Client: The target is the IDEAL domain-containing protein from Bacillaceae.

Target sequence: MLHSYFAVVHPSTLEARYFKNTKVNKLTLHEGDHLHITDQGFYKNGEGWFILTYINEITHVYMSFADIDSYIEKKLLMNAADIEMKASLWQKQIDQALSERNREWFTFVSRKLASLKLANW

Starting binder: DEEEEEFIFKFLFSLFLGNPKLSKDKVKKRLKELIEFAKGNKPILDMIDDFLKQFKRLLRYIGSPEERKISEEQLKILKEFIEKQKKK

Computed backbone of the complex, before any changes:
Amino acid sequence: MLHSYFAVVHPSTLEARYFKNTKVNKLTLHEGDHLHITDQGFYKNGEGWFILTYINEITHVYMSFADIDSYIEKKLLMNAADIEMKASLWQKQIDQALSERNREWFTFVSRKLASLKLANW
Amino acid sequence: DEEEEEFIFKFLFSLFLGNPKLSKDKVKKRLKELIEFAKGNKPILDMIDDFLKQFKRLLRYIGSPEERKISEEQLKILKEFIEKQKKK
């Protein structure tokens, strides 16, 4: 069940709150950090819904839906299911590069696959 | 009310991100229950309306493709309900 998990795929500064009634904090995240979106949230008049999110299974913060959506659109976060799909596609390309003896393509795809495997959490 | 917000969030979340143990019939039943709870209740209608506006984009990135299709159908039903309530 990977649909509630996101990986940080680009070094990012994200906005979140440590507590419901506190100001927004900026958090620096790096490639391989991950977010787990939970089923717990709160509503704030004028601002909408916020969702409890775990960073690296340890730190819990509240993030707005709008911010999470923005980070995905900016390619800062990638859903875990999409990561698995891309990794599978690149694994096939590694196999094809080996079959065709394409050394440059093998090196390129291997680096991309290794970067995606950092999202294995 | 903090408990009310938590109940609404969990209820909406379960409708759209899926419980893999829920059949289509159970999802439809839960949607009817939410609609009855929300009838004539403006604070709840506003919470649902904002959820639908904000969560619609996230559905493209959250959940399996099958869960996304189910959620889109239920989203349409819930949107039509909210529009009816606004015309009252």

Every structure and binding outcome here is computed rather than measured. In the first trial, what does E5Q+M47A+Q54V do to the binder?

Consultant: It makes binding less likely, by the model, so the starting sequence remains the working design. The binder's Q54 hydrogen-bonds to the backbone of target W49. A valine side chain cannot do that, and V54 keeps only the contact with target F65. Binder A47 still meets target Y43 and W49, while binder Q5 gains a hydrogen bond to the backbone of target Y43. The lost bond may matter, but the three mutations cannot be judged separately here.

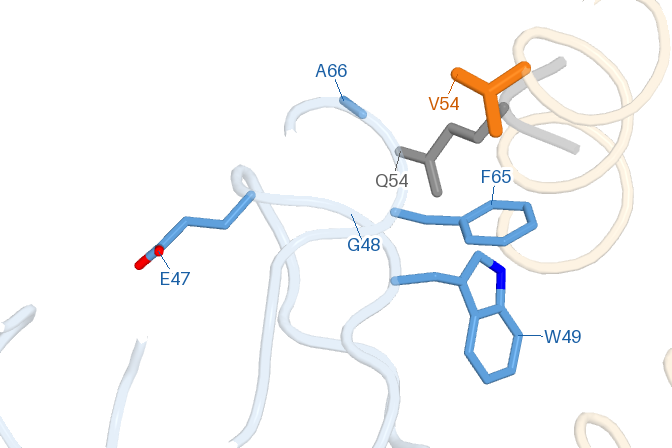
Q54V near target W49, F65 and A66, with the old side chain in gray, the new one in orange and target residues in blue. Only one of the repeated predictions is pictured each time, with dashes for its possible hydrogen bonds; the text follows the consensus of the predictions, so the two can differ.

Client: What about L31R, in helix 2?

Consultant: The model finds it about as likely to bind, and it is not kept. Neither leucine nor arginine has a lasting contact with the target here. Binder F13 loses touch with target I51, and binder I62 with target H3, at no evident cost.

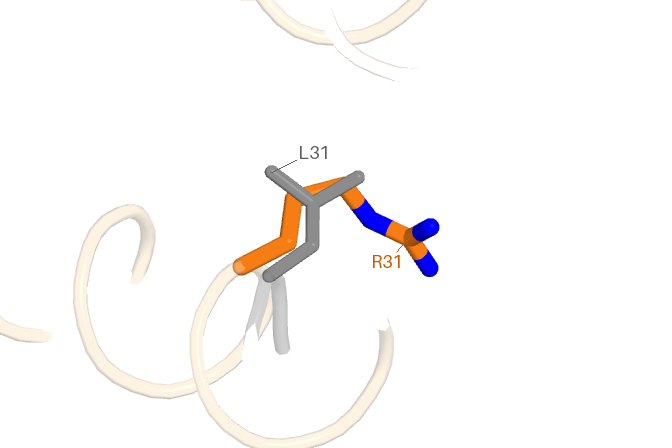
L31R, with no target residue close enough to draw.

Client: How does F9L+D46N+Y61R fare?

Consultant: This one is more likely to bind, by the model, and becomes the working design. In helix 1, leucine covers the same target patch as the larger phenylalanine, D39, Q40, G41, W49 and I51, but no longer reaches F65. In helix 3, position 46 only grazes target Y43 either way. Binder R61 gives up a backbone hydrogen bond to target N79 and most of the contact with target I72. Binder E5 gains contact with target W49, but these changes are mostly losses and do not explain the improvement.

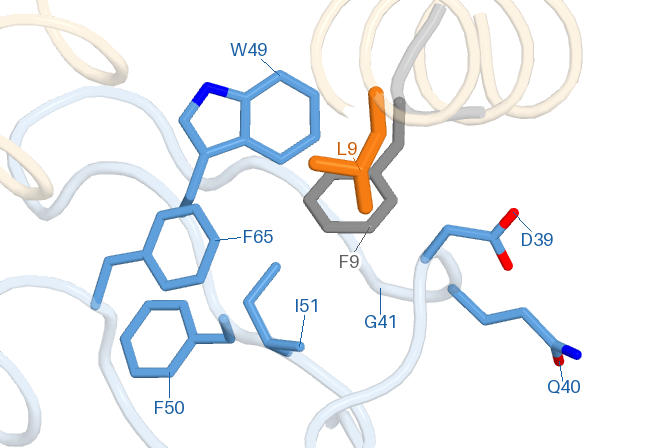
F9L among target D39, Q40, G41, W49, I51 and F65.

Client: And I82V, in helix 4?

Consultant: Predicted binding is essentially unchanged, so the working design keeps its isoleucine. Neither side chain holds on to the target. A backbone hydrogen bond appears between binder R61 and target N79, without a clear benefit.

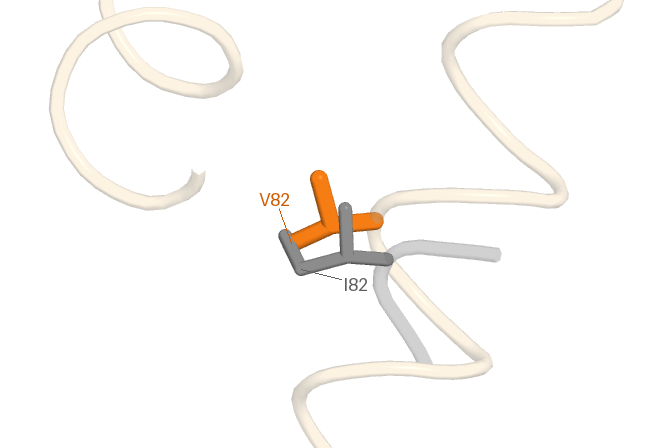
I82V, with no target residue within drawing range.

Client: What happens with M47V+F55L?

Consultant: The design is far less likely to bind, by the model, and both mutations are dropped. In the working design, M47 lies against target Y43 and W49, and binder F55 against target F65. The variant cannot be placed reliably on the target, so there are no new contacts to read. Valine branches close to the backbone and suits a helix less well than methionine, which might unsettle helix 3, but this trial cannot separate the mutations.

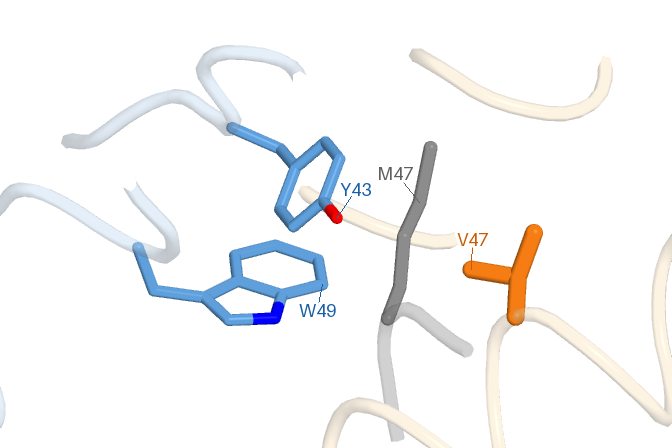
M47V beside target Y43 and W49.

Client: The next trial is L17Y+P43E+L58M. How does it come out?

Consultant: Binding becomes more likely, by the model, and all three mutations enter the working design. Binder L17 only brushes target M1, whereas the larger tyrosine rests against target S4. At binder position 58, leucine touches target F6 and I72, while methionine touches F65, D69 and I72. Its longer, flexible chain may follow that target helix better. Binder position 43 stays out of the interface. Positions 17 and 58 are plausible sources of the gain, though neither is isolated.

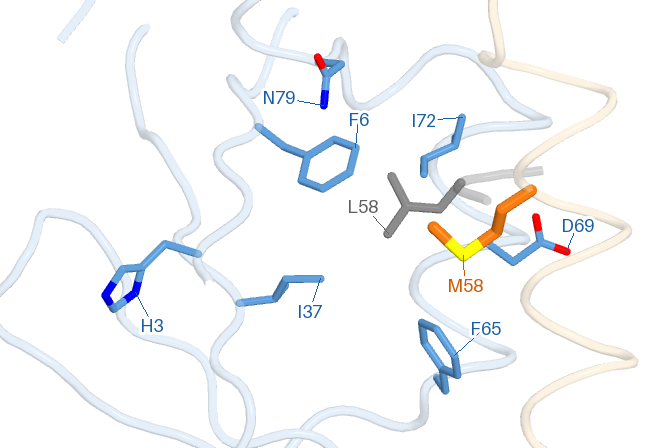
L58M with target F6, F65, D69 and I72 nearby.

Client: What does M47A do alone?

Consultant: It leaves the design less likely to bind, by the model, and is not adopted. Alanine keeps the contacts with target Y43 and W49, including the backbone hydrogen bond to W49, but presumably covers less of those rings. Binder E5 also loses its hydrogen bond to the backbone of target Y43. New contacts from binder N19 and F55 to target M1 and L2, respectively, apparently do not compensate.

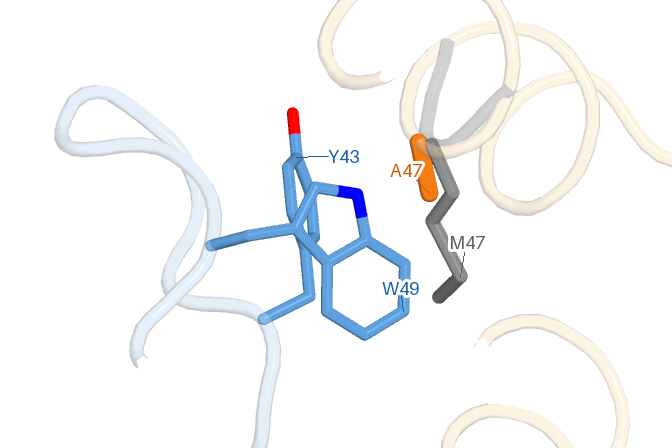
M47A next to target Y43 and W49.

Client: And M47A+I62V+G63K?

Consultant: By the model, that combination is far less likely to bind, so the working design stands. Binder A47 keeps the same partners, V62 retains target F6 and adds target H3, and binder K63 only skims H3. Binder E5 again loses its bond to target Y43, and binder K10 stops pressing against target D39. Replacing glycine may strain the loop after helix 3, since glycine allows unusual backbone angles, but I62V could also contribute.

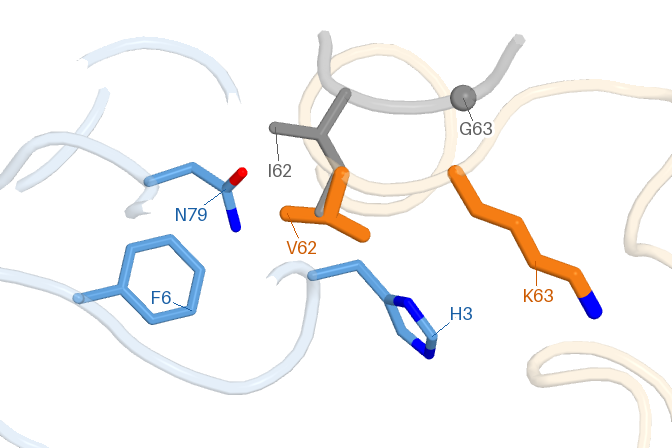
I62V+G63K near target H3, F6 and N79, with the old binder laid onto the new pose.

Client: What is the effect of E2K?

Consultant: The model makes it less likely to bind, and glutamate stays. Binder E2 forms a salt bridge with target K20. Lysine puts a positive charge beside another positive charge, so attraction turning into repulsion is the likely cause.

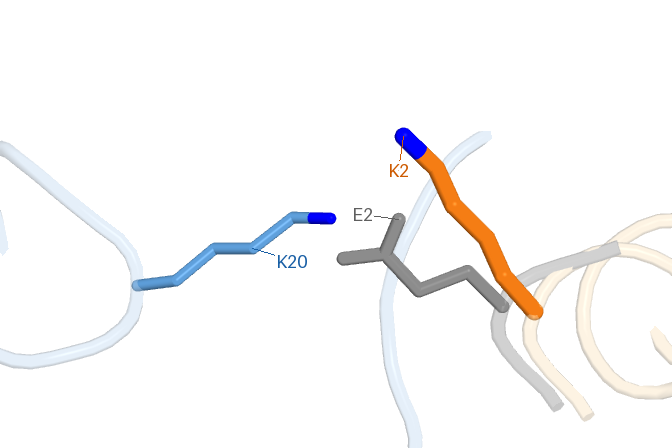
E2K beside target K20.

Client: How about I8L+K10Y+M47L?

Consultant: Binding is far less likely, by the model, and none of these is kept. In the working design, I8 and M47 both touch target W49, and binder K10 forms a salt bridge with target D39. Tyrosine cannot supply that charge, and the leucines alter the shapes offered to W49. With no dependable placement for the variant, the share of each mutation is unknown.

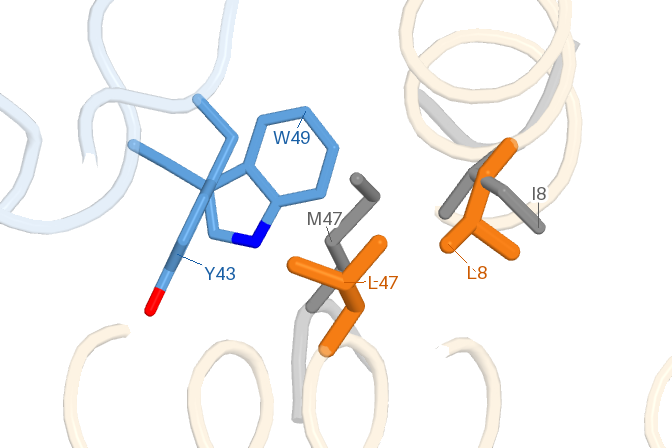
I8L+M47L around target Y43 and W49.

Client: What comes of N19Y+M47V+M58H?

Consultant: It is far less likely to bind, by the model, and is set aside. Again no trustworthy complex emerges. Binder N19 has no regular target contact to lose, but binder M58 lies along target F65, D69 and I72, where a rigid, polar histidine may fit poorly. Both trials containing M47V end without a reliable placement, which casts suspicion on that valine without isolating it.

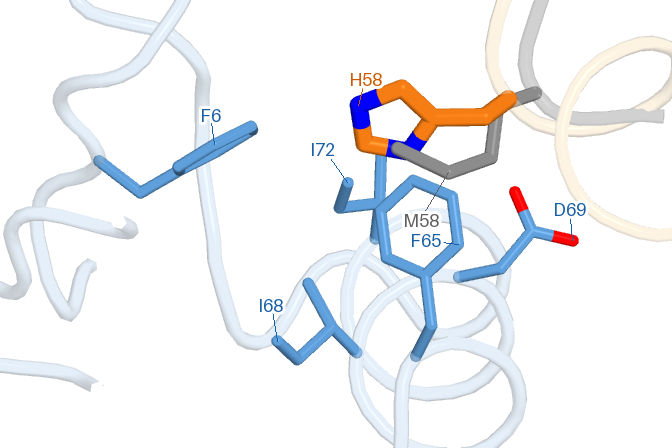
M58H among target F6, F65, I68, D69 and I72.

Client: And M47A+Q54V?

Consultant: Together they make the design more likely to bind, by the model, and both join the working design. Binder A47 keeps its contacts with target Y43 and W49. Binder V54 trades glutamine's hydrogen bond to target D69 for close packing against it, and still touches target F65 and A66. Binder Y17 gains target I37, and binder F55 and L59 gain target L2.

Since M47A alone hurts the same working design, Q54V accounts for the turnaround, at least alongside alanine. A compact nonpolar side chain probably suits the surface at target F65 and A66. The first trial contains this pair too, but with E5Q and on the starting sequence, so context seems to matter.

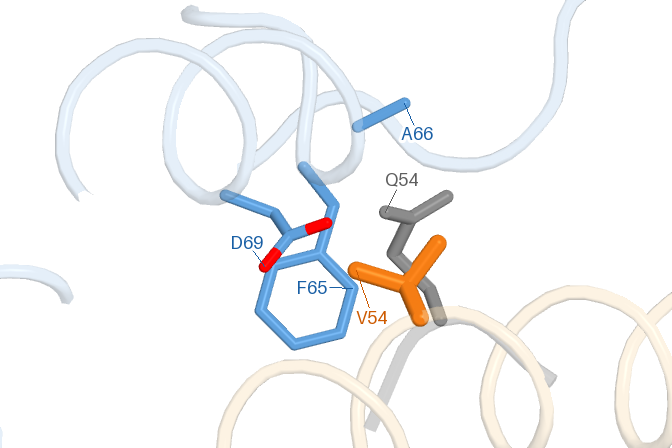
Q54V against target F65, A66 and D69.

Client: What does E67D do, in helix 4?

Consultant: The model rates it more likely to bind, and it is carried forward. Aspartate keeps the negative charge on a shorter side chain and touches target M1 and L2, as glutamate does. Binder S71 gains a hydrogen bond to the backbone of target M1. The shorter residue may let helix 4 settle against the start of the target chain.

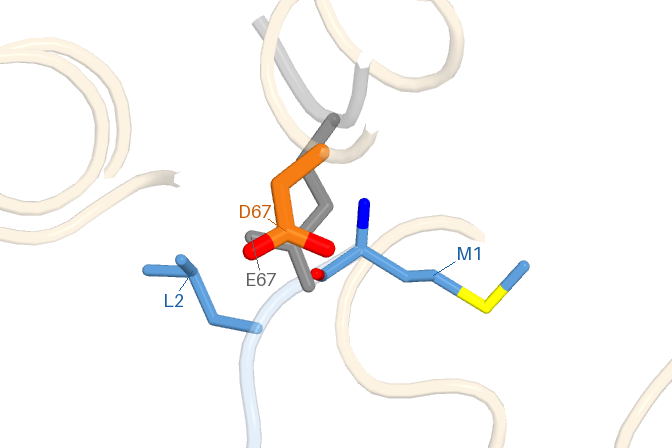
E67D beside target M1 and L2.

Client: And F55L by itself?

Consultant: It is neither more nor less likely to bind, by the model, so phenylalanine stays. Both side chains touch target L2. Binder Y17 exchanges target F65 for H3, and binder M58 exchanges target I68 and I72 for L2. The aromatic ring appears dispensable here, which points toward M47V in the earlier M47V+F55L trial, although the working design has changed since.

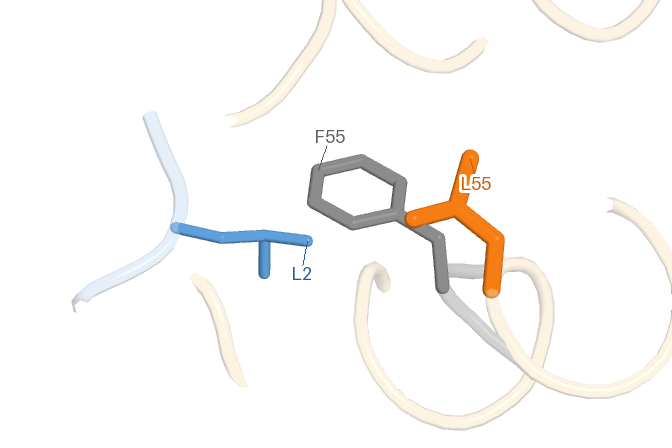
F55L next to target L2.

Client: How does E5Q+G63K+R68K turn out?

Consultant: Less likely to bind, by the model, and the working design is unchanged. Binder Q5 keeps glutamate's contacts with target Y43 and W49, binder K68 stays clear of the interface, and binder K63 gains a salt bridge with target D82. Meanwhile binder M58 leaves target I68 and I72 for L2, and binder L59 loses target L2. The same shift of M58 is harmless with F55L, so the contacts give no clear cause. The new salt bridge is evidently not enough.

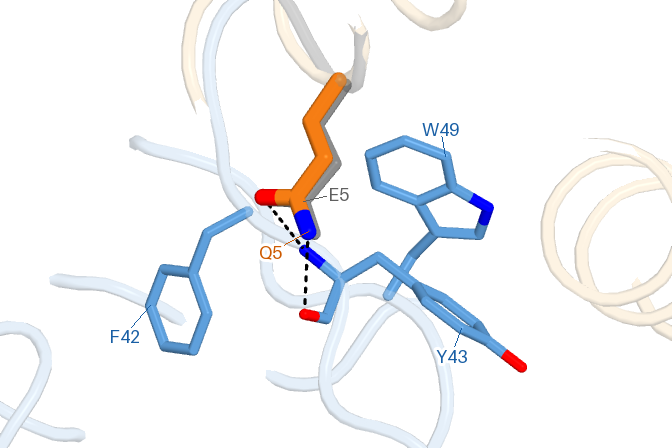
E5Q near target F42, Y43 and W49.

Client: What about F13M+D49E+G63K?

Consultant: The model judges it less likely to bind, and it is discarded. Binder F13 spans target I37, T38, D39 and I51, while methionine reaches only D39 and I51. Binder position 49 has no stable contact, and binder K63 again pairs with target D82. Along helix 1, E5 loses its hydrogen bond to target Y43, K10 its salt bridge with target D39, and Y17 its contact with target I37. The broad phenylalanine ring may help seat that helix, though G63K is also a suspect.

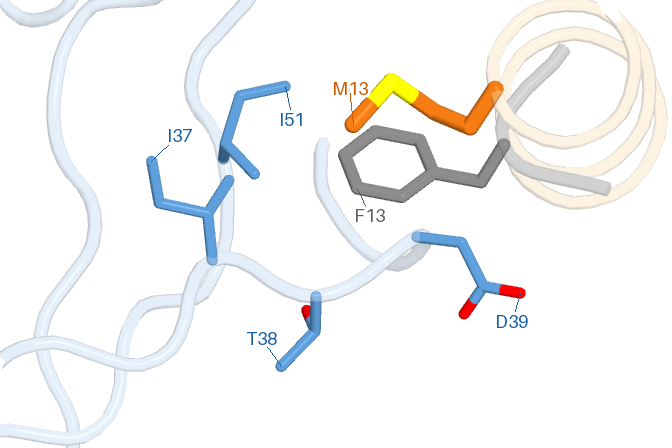
F13M facing target I37, T38, D39 and I51.

Client: And the trial with K10T+F51M+L59N?

Consultant: That variant is far less likely to bind, by the model, and is not kept. Its position on the target is uncertain, so only the old contacts offer clues. Threonine removes the charge that pairs with target D39, methionine replaces a ring lying against target W49 and F65, and asparagine puts a polar group where leucine meets target L2. Any of these could contribute.

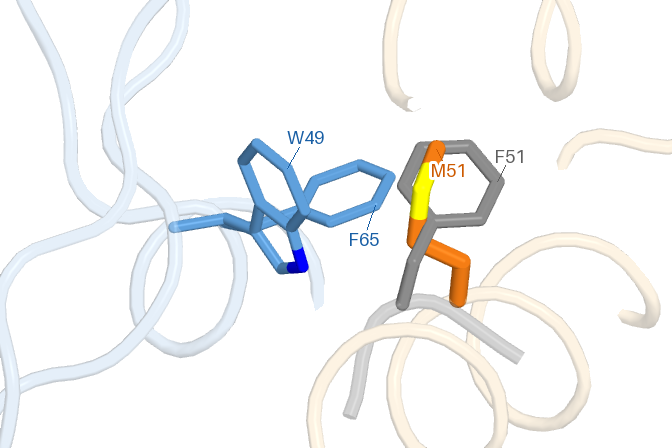
F51M beside target W49 and F65.

Client: What happens with E5Q+F13M+M58L?

Consultant: Binding becomes far less likely, by the model, so the working design holds. Binder Q5 retains its contacts, but M13 again lets go of target I37 and T38. Back at leucine, binder position 58 touches target F65 and D69 without reaching I68 or I72. Binder F16 loses its backbone hydrogen bond with target L2, and binder Y17 loses target S4 and F65, although binder D67 gains a bond to the backbone of target M1. Thinner packing on helices 1 and 3 at once may explain the size of the drop.

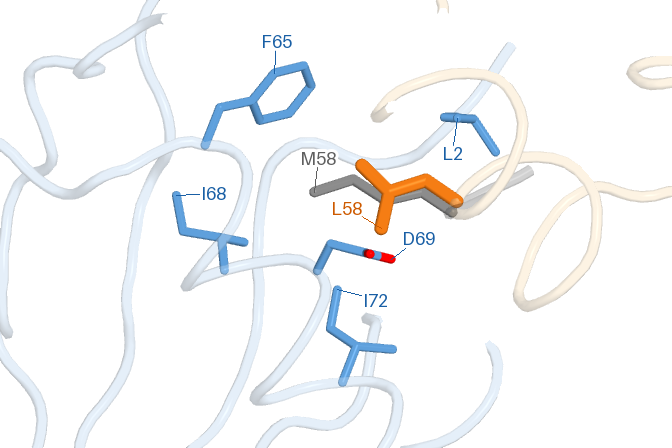
M58L with target L2, F65, I68, D69 and I72.

Client: How does M58Q fare?

Consultant: By the model it is far less likely to bind, and methionine stays. Glutamine is similar in length but ends in a polar amide. It touches target L2 and F65 and gives up I68, D69 and I72. Binder E5, Y17 and L59 also lose contacts, and a new salt bridge from binder R60 to target E73 does not rescue the design. As a single mutation, this is good evidence that the largely hydrophobic patch favors a nonpolar side chain.

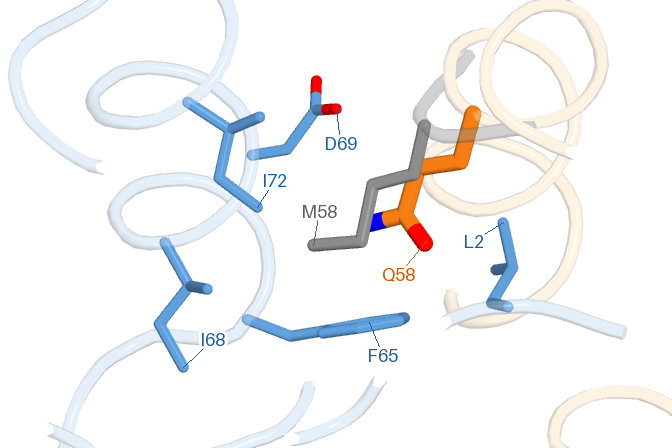
M58Q near target L2, F65, I68, D69 and I72.

Client: Which design is best overall?

Consultant: The working design after E67D, which is far more likely to bind than the start, by the model, and has a confidently predicted interface. It carries F9L+L17Y+P43E+D46N+M47A+Q54V+L58M+Y61R+E67D.

Final binder: DEEEEEFILKFLFSLFYGNPKLSKDKVKKRLKELIEFAKGNKEILNAIDDFLKVFKRMLRRIGSPEDRKISEEQLKILKEFIEKQKKK

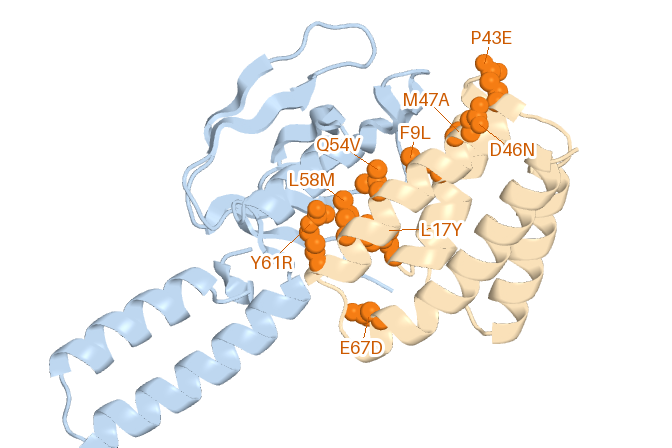
The whole final complex, with the target in pale blue, the binder in pale orange and side chains that differ from the start as orange spheres.

Client: So what does this target want from a binder?

Consultant: The predictions favor a nonpolar face built from helices 1 and 3. Binder I8, L9, A47 and F51 gather around target W49, and binder F13 covers target I37 to D39 and I51. Along the target helix from F65 to I72, they favor a flexible, nonpolar methionine at binder position 58 and a compact valine at 54. Alanine at 47 is favored only together with that valine. Target L2 is met by binder Y17, L59, I62 and either phenylalanine or leucine at 55, with the short aspartate preferred at 67.

Around this core, the favored design matches charges: binder E2 with target K20, binder K10 with target D39, and binder R57 and R61 with target D69. Only the first pair is tested alone. Binder E5 and D50 add hydrogen bonds to target Y43.

The predictions argue most directly against a positive charge at binder position 2 and a polar residue at 58. M47V, F13M, E5Q and G63K appear only in designs predicted less likely to bind, though always with other mutations. Overall, the predictions favor keeping the nonpolar core well fitted over adding a salt bridge at its edge.